# Mutations in a minibinder against a probable 2-phosphosulfolactate phosphatase

The target was a bacterial protein annotated as a probable 2-phosphosulfolactate phosphatase, or possibly one domain of it.

Target sequence: MKINLYFTPGEFQEEDLRDSTAVVVDVLRASTTICYALKNRCREIIPAAEVEEAVRLARQWQADDVLLCGEREGQRIEGFDLGNSPLEYKRSVVEDKILVHSSTNGSFVLVKAKASLKTYVAGFVNLQAVVKALLENGESVAILCAGKLGRFSIEDAVCAGMIVKSLQQHDAKIQIADSAVAAKILFEKYSSNILGLLQNCEHGRYLISLGLMKDLEVCAQVSTIDVVPTYRDGVIKKNMR

Starting minibinder, 76 residues: MPNWTPAEMFARFDAMERQAASGENFTDDQWDAYLDIKAWAEAHPDDPDGIRLLAFLDRILGLLLQVREARRAAGR

Folding the sequences together gives this model.
Amino acid sequence: MKINLYFTPGEFQEEDLRDSTAVVVDVLRASTTICYALKNRCREIIPAAEVEEAVRLARQWQADDVLLCGEREGQRIEGFDLGNSPLEYKRSVVEDKILVHSSTNGSFVLVKAKASLKTYVAGFVNLQAVVKALLENGESVAILCAGKLGRFSIEDAVCAGMIVKSLQQHDAKIQIADSAVAAKILFEKYSSNILGLLQNCEHGRYLISLGLMKDLEVCAQVSTIDVVPTYRDGVIKKNMR
Amino acid sequence: MPNWTPAEMFARFDAMERQAASGENFTDDQWDAYLDIKAWAEAHPDDPDGIRLLAFLDRILGLLLQVREARRAAGR
């Protein structure tokens, strides 16, 4: 097993992902929200890069079977059913629904990762579940930080570093790229206060300015969800257990 | 990017607005044109035609969402 890590979407090409399991990290908030939706028994999640694409995709089902979900600039898209707060994705709302989900950063990276063998979605909330799935696979890993508008996000890098460290704790012989070494160091720096990291990073401060502090508290929880969202063929479902 | 004039872009949006209001689906070619026009308008943020096209796009999306809401109320 070898671990490659890309701090921004611009750092990888489709060819870099060939023969690897990709892991998309979008801590604030897409990864966390996707985990909650699947934990709460949504039928499947369809990522859409554009608002118009989400509307187009939603027309493929009976209106009662599908929810339009997502955000732009942290806020629910006007006319959509749900935003991107994990707290909106309650079982009573999402159970047995198809969720067409559009986020500013995460949807783009998922679509760009099509060349991988399969793509997992990871945040702090499902960290150990993802690590377990990667170890059971045994394949090489490409960790893809979604970032913010193509730029570096420290919270994604720290979460990616936690994945690297957790994998190495199970197998010290795992080969890791220099970027994975750097991310592991970032995680070690912030490991004692993940919530403080989220409150003080650029994206977290922006979400606080929108009144979304409770979302940061949720996103900071570590390994509280035993779900591995798996993107394949345009659809996110639970990984097979 | 297509070599459409602004007038051709508006004509395409006029047709799509009528379809959205009546509940007709867009063809794949119409969706592709929609996204191409959106990209052109976003690349020309100070152009009066670009500004008007973006406002037109918002109106079309609003109609699509209104029809979706009406279908949910009718159980379709």

The site centered on a target helix carrying Val51, Glu52, Val55, Arg56 and Arg59, with Glu50 just before it and Ala63 farther along. Beside it lay strand residues Val66 and Leu68 and a loop running from Glu78 to Asp81. The starting binder faced this mixture of charged and nonpolar groups with its second and third helices and the adjoining loops.

All structures and outcomes here came from calculation, and none was measured in an experiment. Each design was built on, and compared with, the best sequence up to that point, called the parent sequence.

## Design 1: Leu65Phe

Leu65Phe was predicted to be tolerated, with no clear gain or loss. In the binder's third helix, Leu65 had rested against target Gly79 and Phe80. The larger aromatic ring kept those contacts and also reached target Val55 and Leu68. Covering more nonpolar surface was not enough in this background, and the parent sequence stayed as it was.

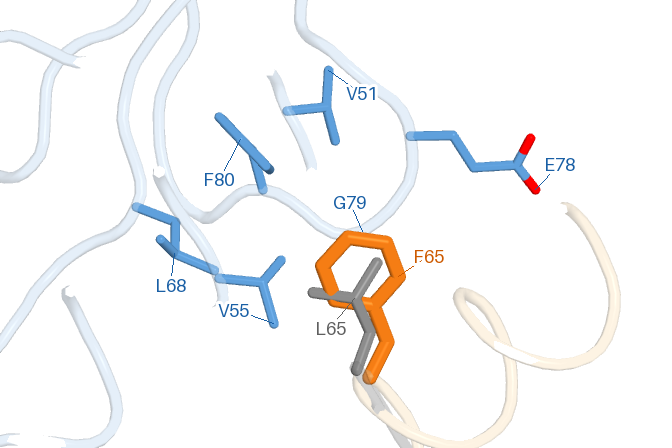
Leu65Phe with the old side chain in gray, the new one in orange, and target residues including Val55, Leu68, Gly79 and Phe80 in blue. Dashes in these pictures mark polar contacts in a single prediction; the text follows the consensus of the predictions, so the two can differ.

## Design 2: Phe26Leu

The calculation favored Phe26Leu. Phe26, in a binder loop, had made no consistent contact with the target, whereas Leu26 formed a backbone hydrogen bond to target Arg59. Binder Asp32 gained a salt bridge to target Arg56, and binder Trp31 met target Val55.

Binder Asn25 lost its hydrogen bond to Arg59 and binder Leu64 left Val55, but binder Arg71 also no longer held its positive charge close to Arg59. Since the new bond at position 26 used the backbone, leucine probably helped by letting the loop settle differently. The mutation was carried forward.

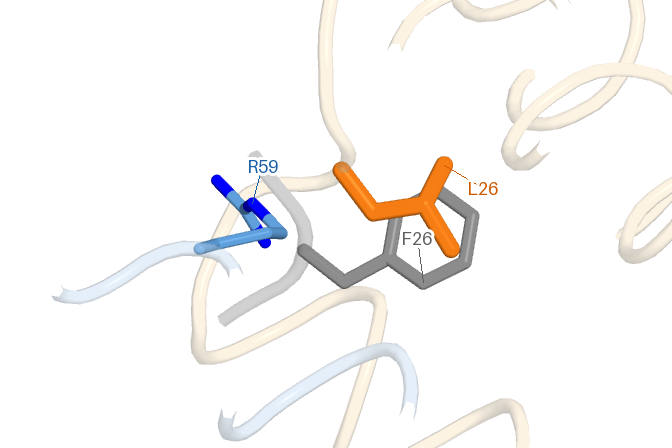
Phe26Leu beside target Arg59.

## Design 3: Leu26Glu + Asp32Tyr

Leu26Glu + Asp32Tyr was computed to be neutral. Glu26 traded the backbone hydrogen bond for salt bridges to target Arg56 and Arg59. In the second helix, Tyr32 gave up the aspartate's bridge to Arg56 and found no lasting partner. Among other shifts, binder Tyr34 gained a hydrogen bond to target Glu52, while binder Trp31 and Leu61 came off target Val55.

In effect, a negative charge had moved from helix to loop while still serving the target's arginines, so gain and loss may have canceled. Neither mutation was kept.

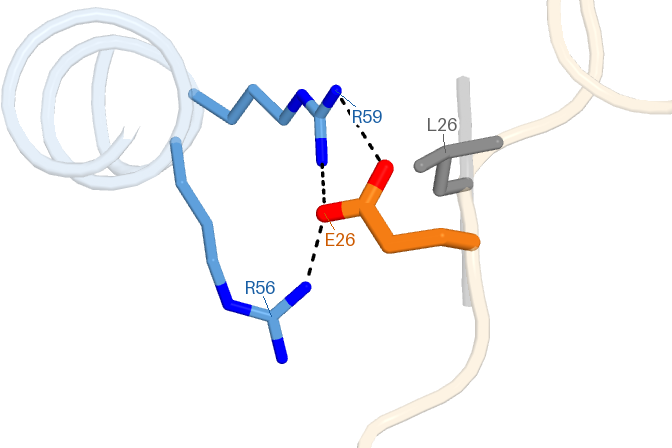
Leu26Glu with target Arg56 and Arg59.

## Design 4: Lys38Ala

Lys38Ala was predicted to be severely damaging. From the binder's second helix, Lys38 had formed salt bridges with target Glu50 and Glu52 and lain against the latter. With alanine there, the binder could no longer be placed reliably on the target, so no new contacts could be read. A methyl group has neither the reach nor the charge to pair with two carboxylates, which suggested that the lysine served as an anchor. Lys38 was retained.

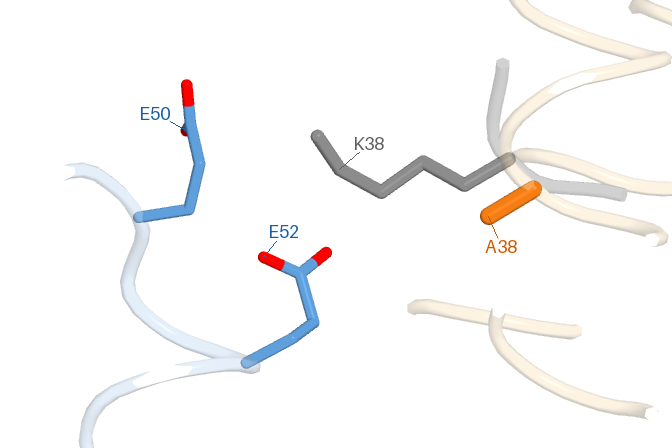
Lys38Ala with target Glu50 and Glu52.

## Design 5: Leu26Trp + Arg76Ile

Leu26Trp + Arg76Ile underperformed the parent sequence in silico. Trp26 lost the backbone hydrogen bond to target Arg59, and features of the starting design returned, including binder Arg71 sitting close to that arginine. At the binder's C-terminus, Arg76 had shared a main-chain hydrogen bond with target Ala63, while Ile76 only grazed target Gln62 and Ala63.

The resemblance between Trp26 and Phe26 suggested that aromatic bulk suited this loop poorly, although either mutation could have caused the decline. Both were dropped.

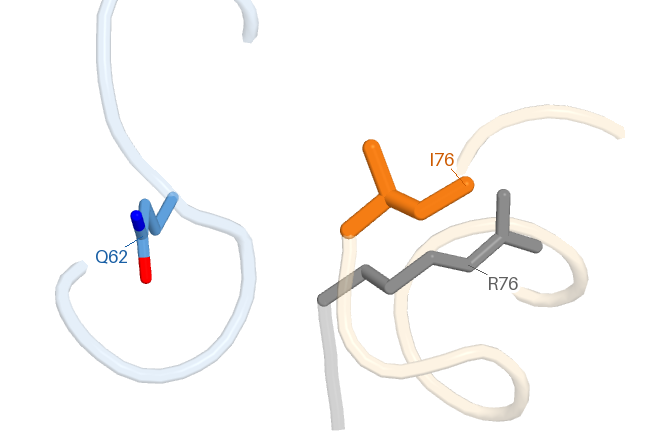
Arg76Ile near target Gln62.

## Design 6: Phe56Gln

Phe56Gln was computed to be favorable. Neither residue at this position in the binder's third helix engaged the target consistently, so the contacts did not explain the result. Exchanging a hydrophobic ring for a polar, helix-compatible side chain may have benefited the binder's own fold. This design became the parent sequence.

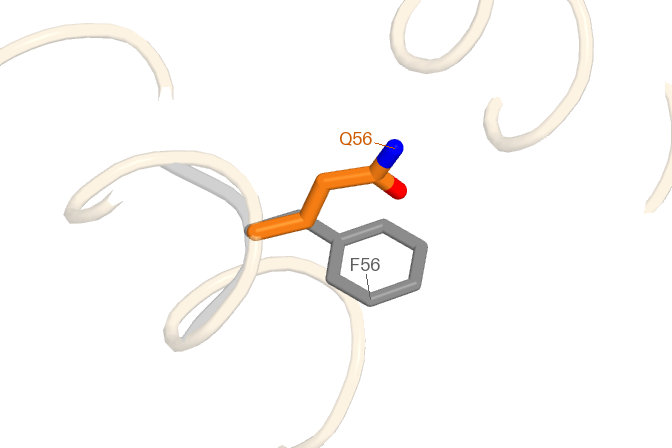
Phe56Gln on the binder, with no target residue near enough to be drawn.

## Design 7: Arg71Asp

Arg71Asp was predicted to be advantageous. Before and after the mutation, this third-helix position only brushed target Ala63, and no new interaction appeared. Longer-range electrostatics offered a possible reason: Arg71 had approached target Arg59 in some earlier models, though not in the parent sequence, and a negative charge should suit that neighborhood better. Asp71 was carried forward.

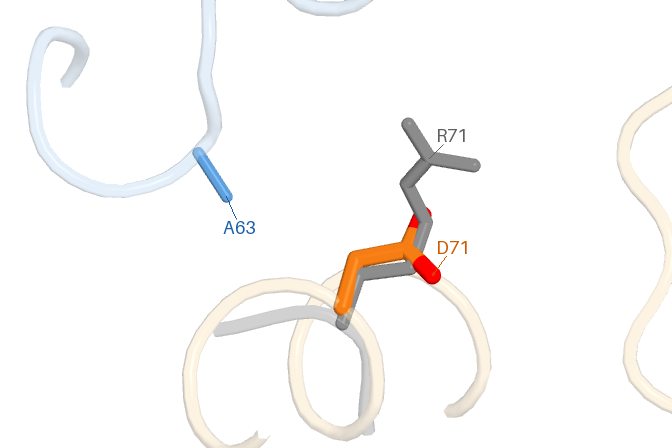
Arg71Asp near target Ala63.

## Design 8: Asp32Leu + Asp71Gly

The calculation strongly disfavored Asp32Leu + Asp71Gly. Leu32 could not maintain the salt bridge to target Arg56, and binder Asp28 also lost its salt bridge and backbone hydrogen bond to that residue. Gly71 gave up a marginal contact with target Ala63.

Leaving Arg56 without these acidic partners was a plausible cause, particularly as losing Asp32 had been tolerated when Glu26 supplied a substitute. However, glycine removed another negative charge and may have loosened the third helix, so the two effects could not be separated. The pair was discarded.

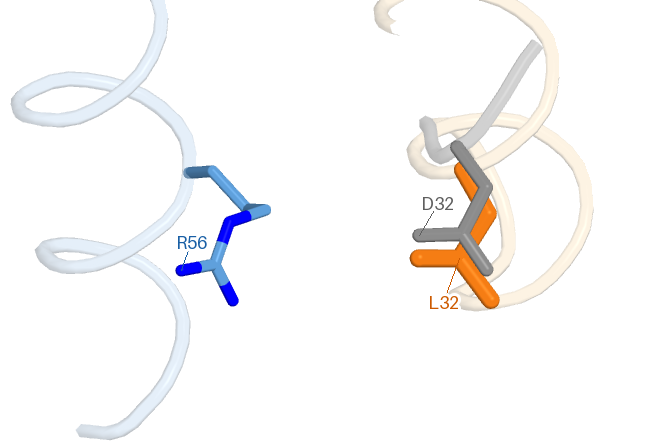
Asp32Leu beside target Arg56.

## Design 9: Trp31Phe + Leu35Ser

Trp31Phe + Leu35Ser outperformed the parent sequence in silico. Both mutations shrank side chains on the binder's second helix. Trp31 had lain across target Glu52, Val55 and Arg56, whereas Phe31 sat against target Arg56 and Arg59, whose long side chains can offer a good surface for an aromatic ring. Leu35 had skimmed Glu52 and Arg56, and Ser35 remained only at the fringe of Glu52. Binder Leu61 also gained contact with target Val51.

The smaller residues may have let the helices fit together more comfortably, but neither was tested alone. Both were kept.

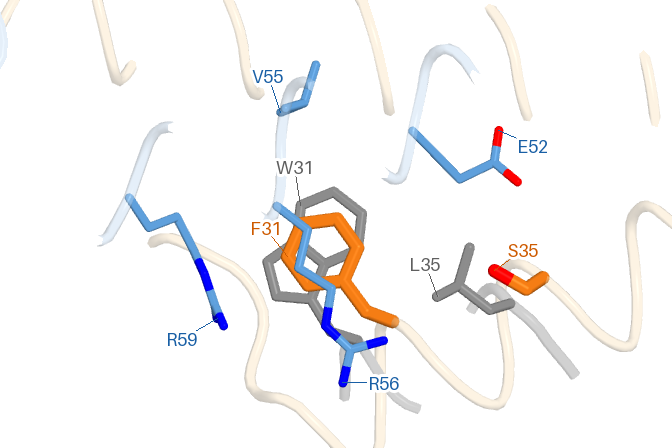
Trp31Phe + Leu35Ser with target Glu52, Val55, Arg56 and Arg59.

## Design 10: Leu61Ile + Leu65Phe

Leu61Ile + Leu65Phe was favored by the calculation. In the third helix, position 61 moved from target Val51 and Val55 to target Glu52. Phe65 again extended beyond target Gly79 and Phe80 to Val55 and Leu68. Binder Phe31 now reached Val55 too, and binder Arg72 gained a hydrogen bond to the backbone of target Val66.

Leu65Phe had made no difference in the starting sequence, so any benefit from the ring apparently depended on its surroundings, whether Ile61 or the mutations adopted in between. This design became the parent sequence.

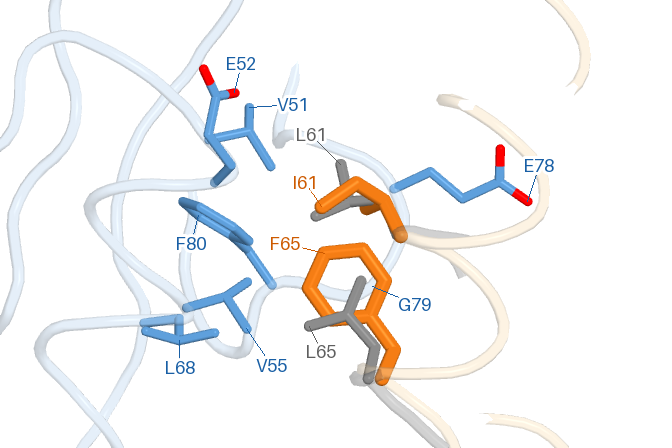
Leu61Ile + Leu65Phe with target residues including Val51, Glu52, Val55, Leu68 and Phe80.

## Design 11: Lys38His + Leu64Val

Lys38His + Leu64Val was computed to be highly unfavorable. His38 still touched target Glu52 and hydrogen-bonded to it, but the salt bridges to Glu50 and Glu52 were gone. In the third helix, the shorter Val64 scarcely reached target Val55, against which Leu64 had packed. Binder Asp28 also lost a bridge to target Arg59, and binder Arg72 and Arg76 lost their hydrogen bonds to the target backbone.

Histidine is shorter than lysine and mostly uncharged at neutral pH, so the result was consistent with Lys38Ala, though Val64 may have contributed. Neither mutation was adopted.

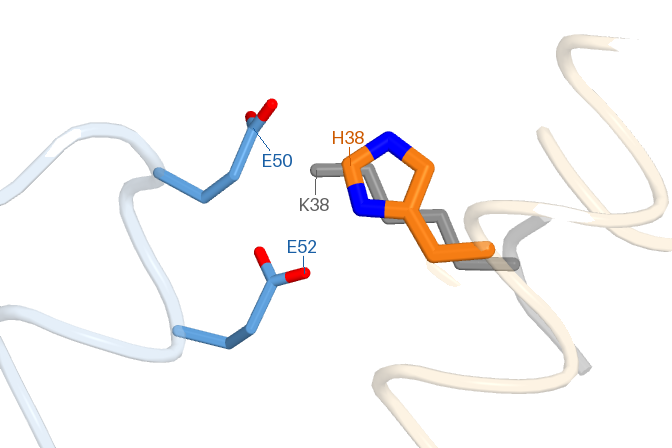
Lys38His with target Glu50 and Glu52.

## Design 12: Tyr34Arg

Tyr34Arg underperformed by a wide margin in silico. Tyr34, in the second helix, had leaned on target Glu52. Arginine preserved that contact and added salt bridges to target Glu50 and Glu52, but the neighboring contacts rearranged. The backbone hydrogen bond of binder Leu26 switched from target Arg59 to Arg56, binder Gly23 and Asn25 gained hydrogen bonds, and binder Asp28 lost its packing and backbone hydrogen bond with Arg56.

Arg34 may have crowded glutamates already served by Lys38 and shifted the binder into a poorer position. Tyr34 was retained.

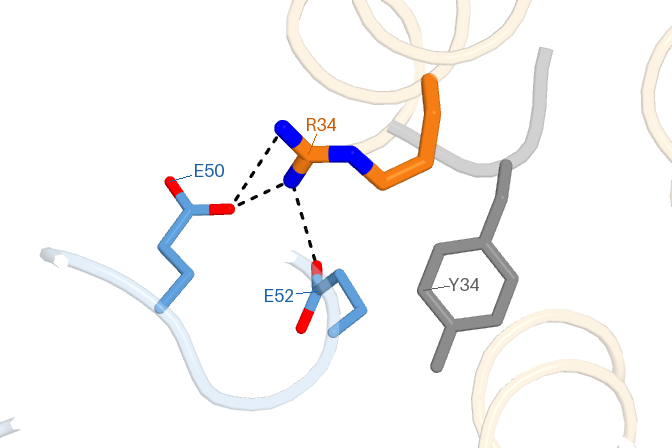
Tyr34Arg with target Glu50 and Glu52.

## Design 13: Ile61Leu

The reversion Ile61Leu made no appreciable difference in the calculation. Leucine lay against target Val51, where isoleucine had contacted target Glu52, and either arrangement appeared acceptable. Because undoing this half of design 10 preserved the gain, Phe65 was its likelier source. The parent sequence kept Ile61.

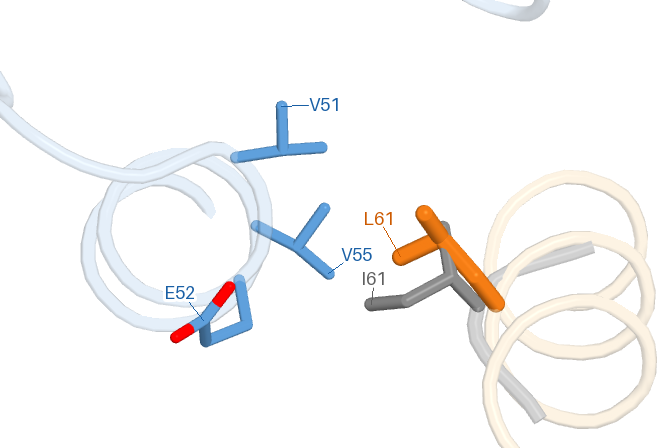
Ile61Leu with target Val51, Glu52 and Val55.

## Design 14: Asp29Glu + Ile61Leu

Asp29Glu + Ile61Leu was predicted to be tolerated without offering an advantage. Position 61 again exchanged target Glu52 for Val51, and neither acid at second-helix position 29 had a persistent target partner. Given the preceding design, lengthening this side chain while preserving its charge appeared to matter little. The parent sequence was unchanged.

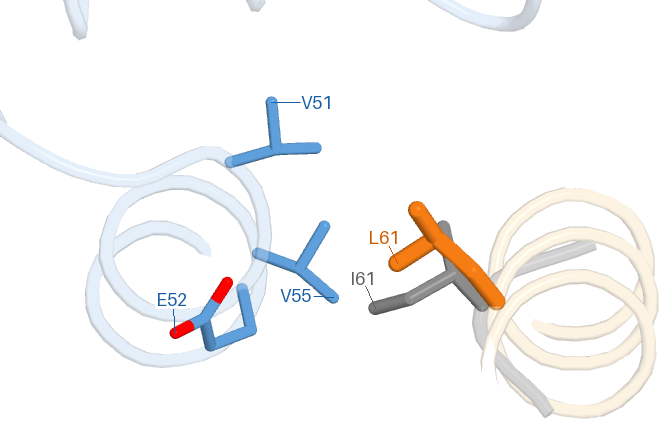
The Ile61Leu mutation of this pair, with target Val51, Glu52 and Val55.

## Design 15: Ser35His + Phe65Thr

Ser35His + Phe65Thr was disfavored by the calculation. His35 turned a glancing contact with target Glu52 into a hydrogen bond, and binder Ile61 gained contact with target Val55. Thr65 stayed on target Gly79 and Phe80 but fell short of Val55 and Leu68.

Small, polar threonine probably covered this patch less well than phenylalanine, although added bulk at position 35 could also have carried a cost. Both mutations were set aside.

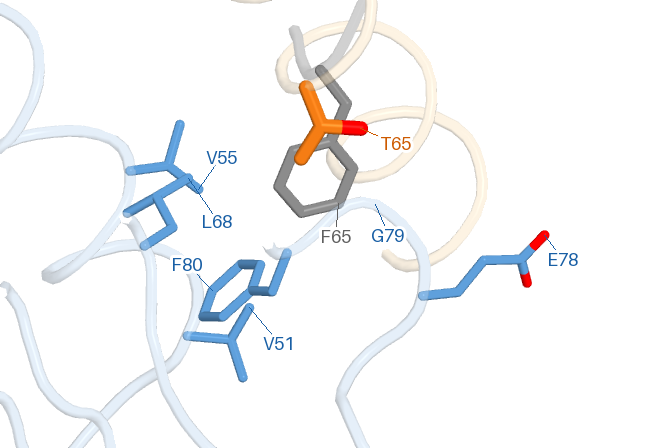
Phe65Thr with target residues including Val55, Leu68, Gly79 and Phe80.

## Final sequence: Phe26Leu + Trp31Phe + Leu35Ser + Phe56Gln + Leu61Ile + Leu65Phe + Arg71Asp

Design 10 stood as the best overall. It far outperformed the starting binder in silico, and its interface was predicted with confidence.

Final sequence: MPNWTPAEMFARFDAMERQAASGENLTDDQFDAYSDIKAWAEAHPDDPDGIRLLAQLDRIIGLLFQVREADRAAGR

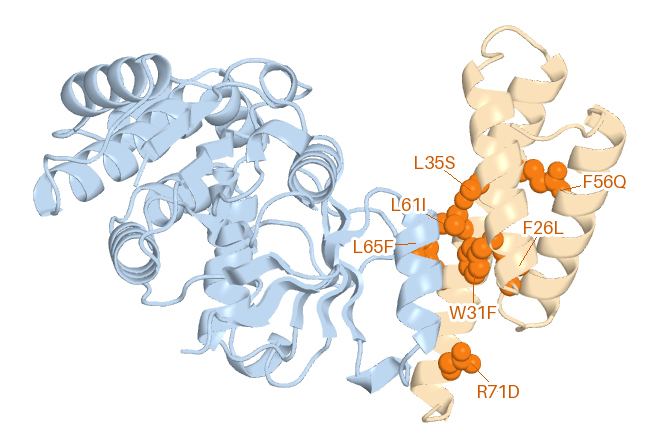
The final complex, with the target in pale blue, the binder in pale orange and side chains that differ from the start as orange spheres.

## What the predictions favored against this target

At the charged part of the site, the predictions favored lysine at binder position 38, bridging target Glu50 and Glu52, with Tyr34 alongside. Target Arg56 and Arg59 were well served by the binder's acidic Asp28 and Asp32, the ring of Phe31 and a loop containing Leu26.

On the nonpolar patch, the preferred binder placed Leu64 on target Val55 and spread Phe65 across target Val55, Leu68, Gly79 and Phe80. Binder position 61 accepted leucine or isoleucine. Binder Arg68 and Arg72 paired with target Asp81 and the Val66 backbone, though neither was varied. Outside the main contacts, the calculation preferred binder Gln56 and Asp71.

The predictions argued most directly against alanine at binder position 38 and arginine at 34, despite the latter's extra salt bridges. With less certainty, they also argued against aromatic bulk at 26, smaller side chains at 64 and 65, and removing the acid at 32 without giving target Arg56 another partner.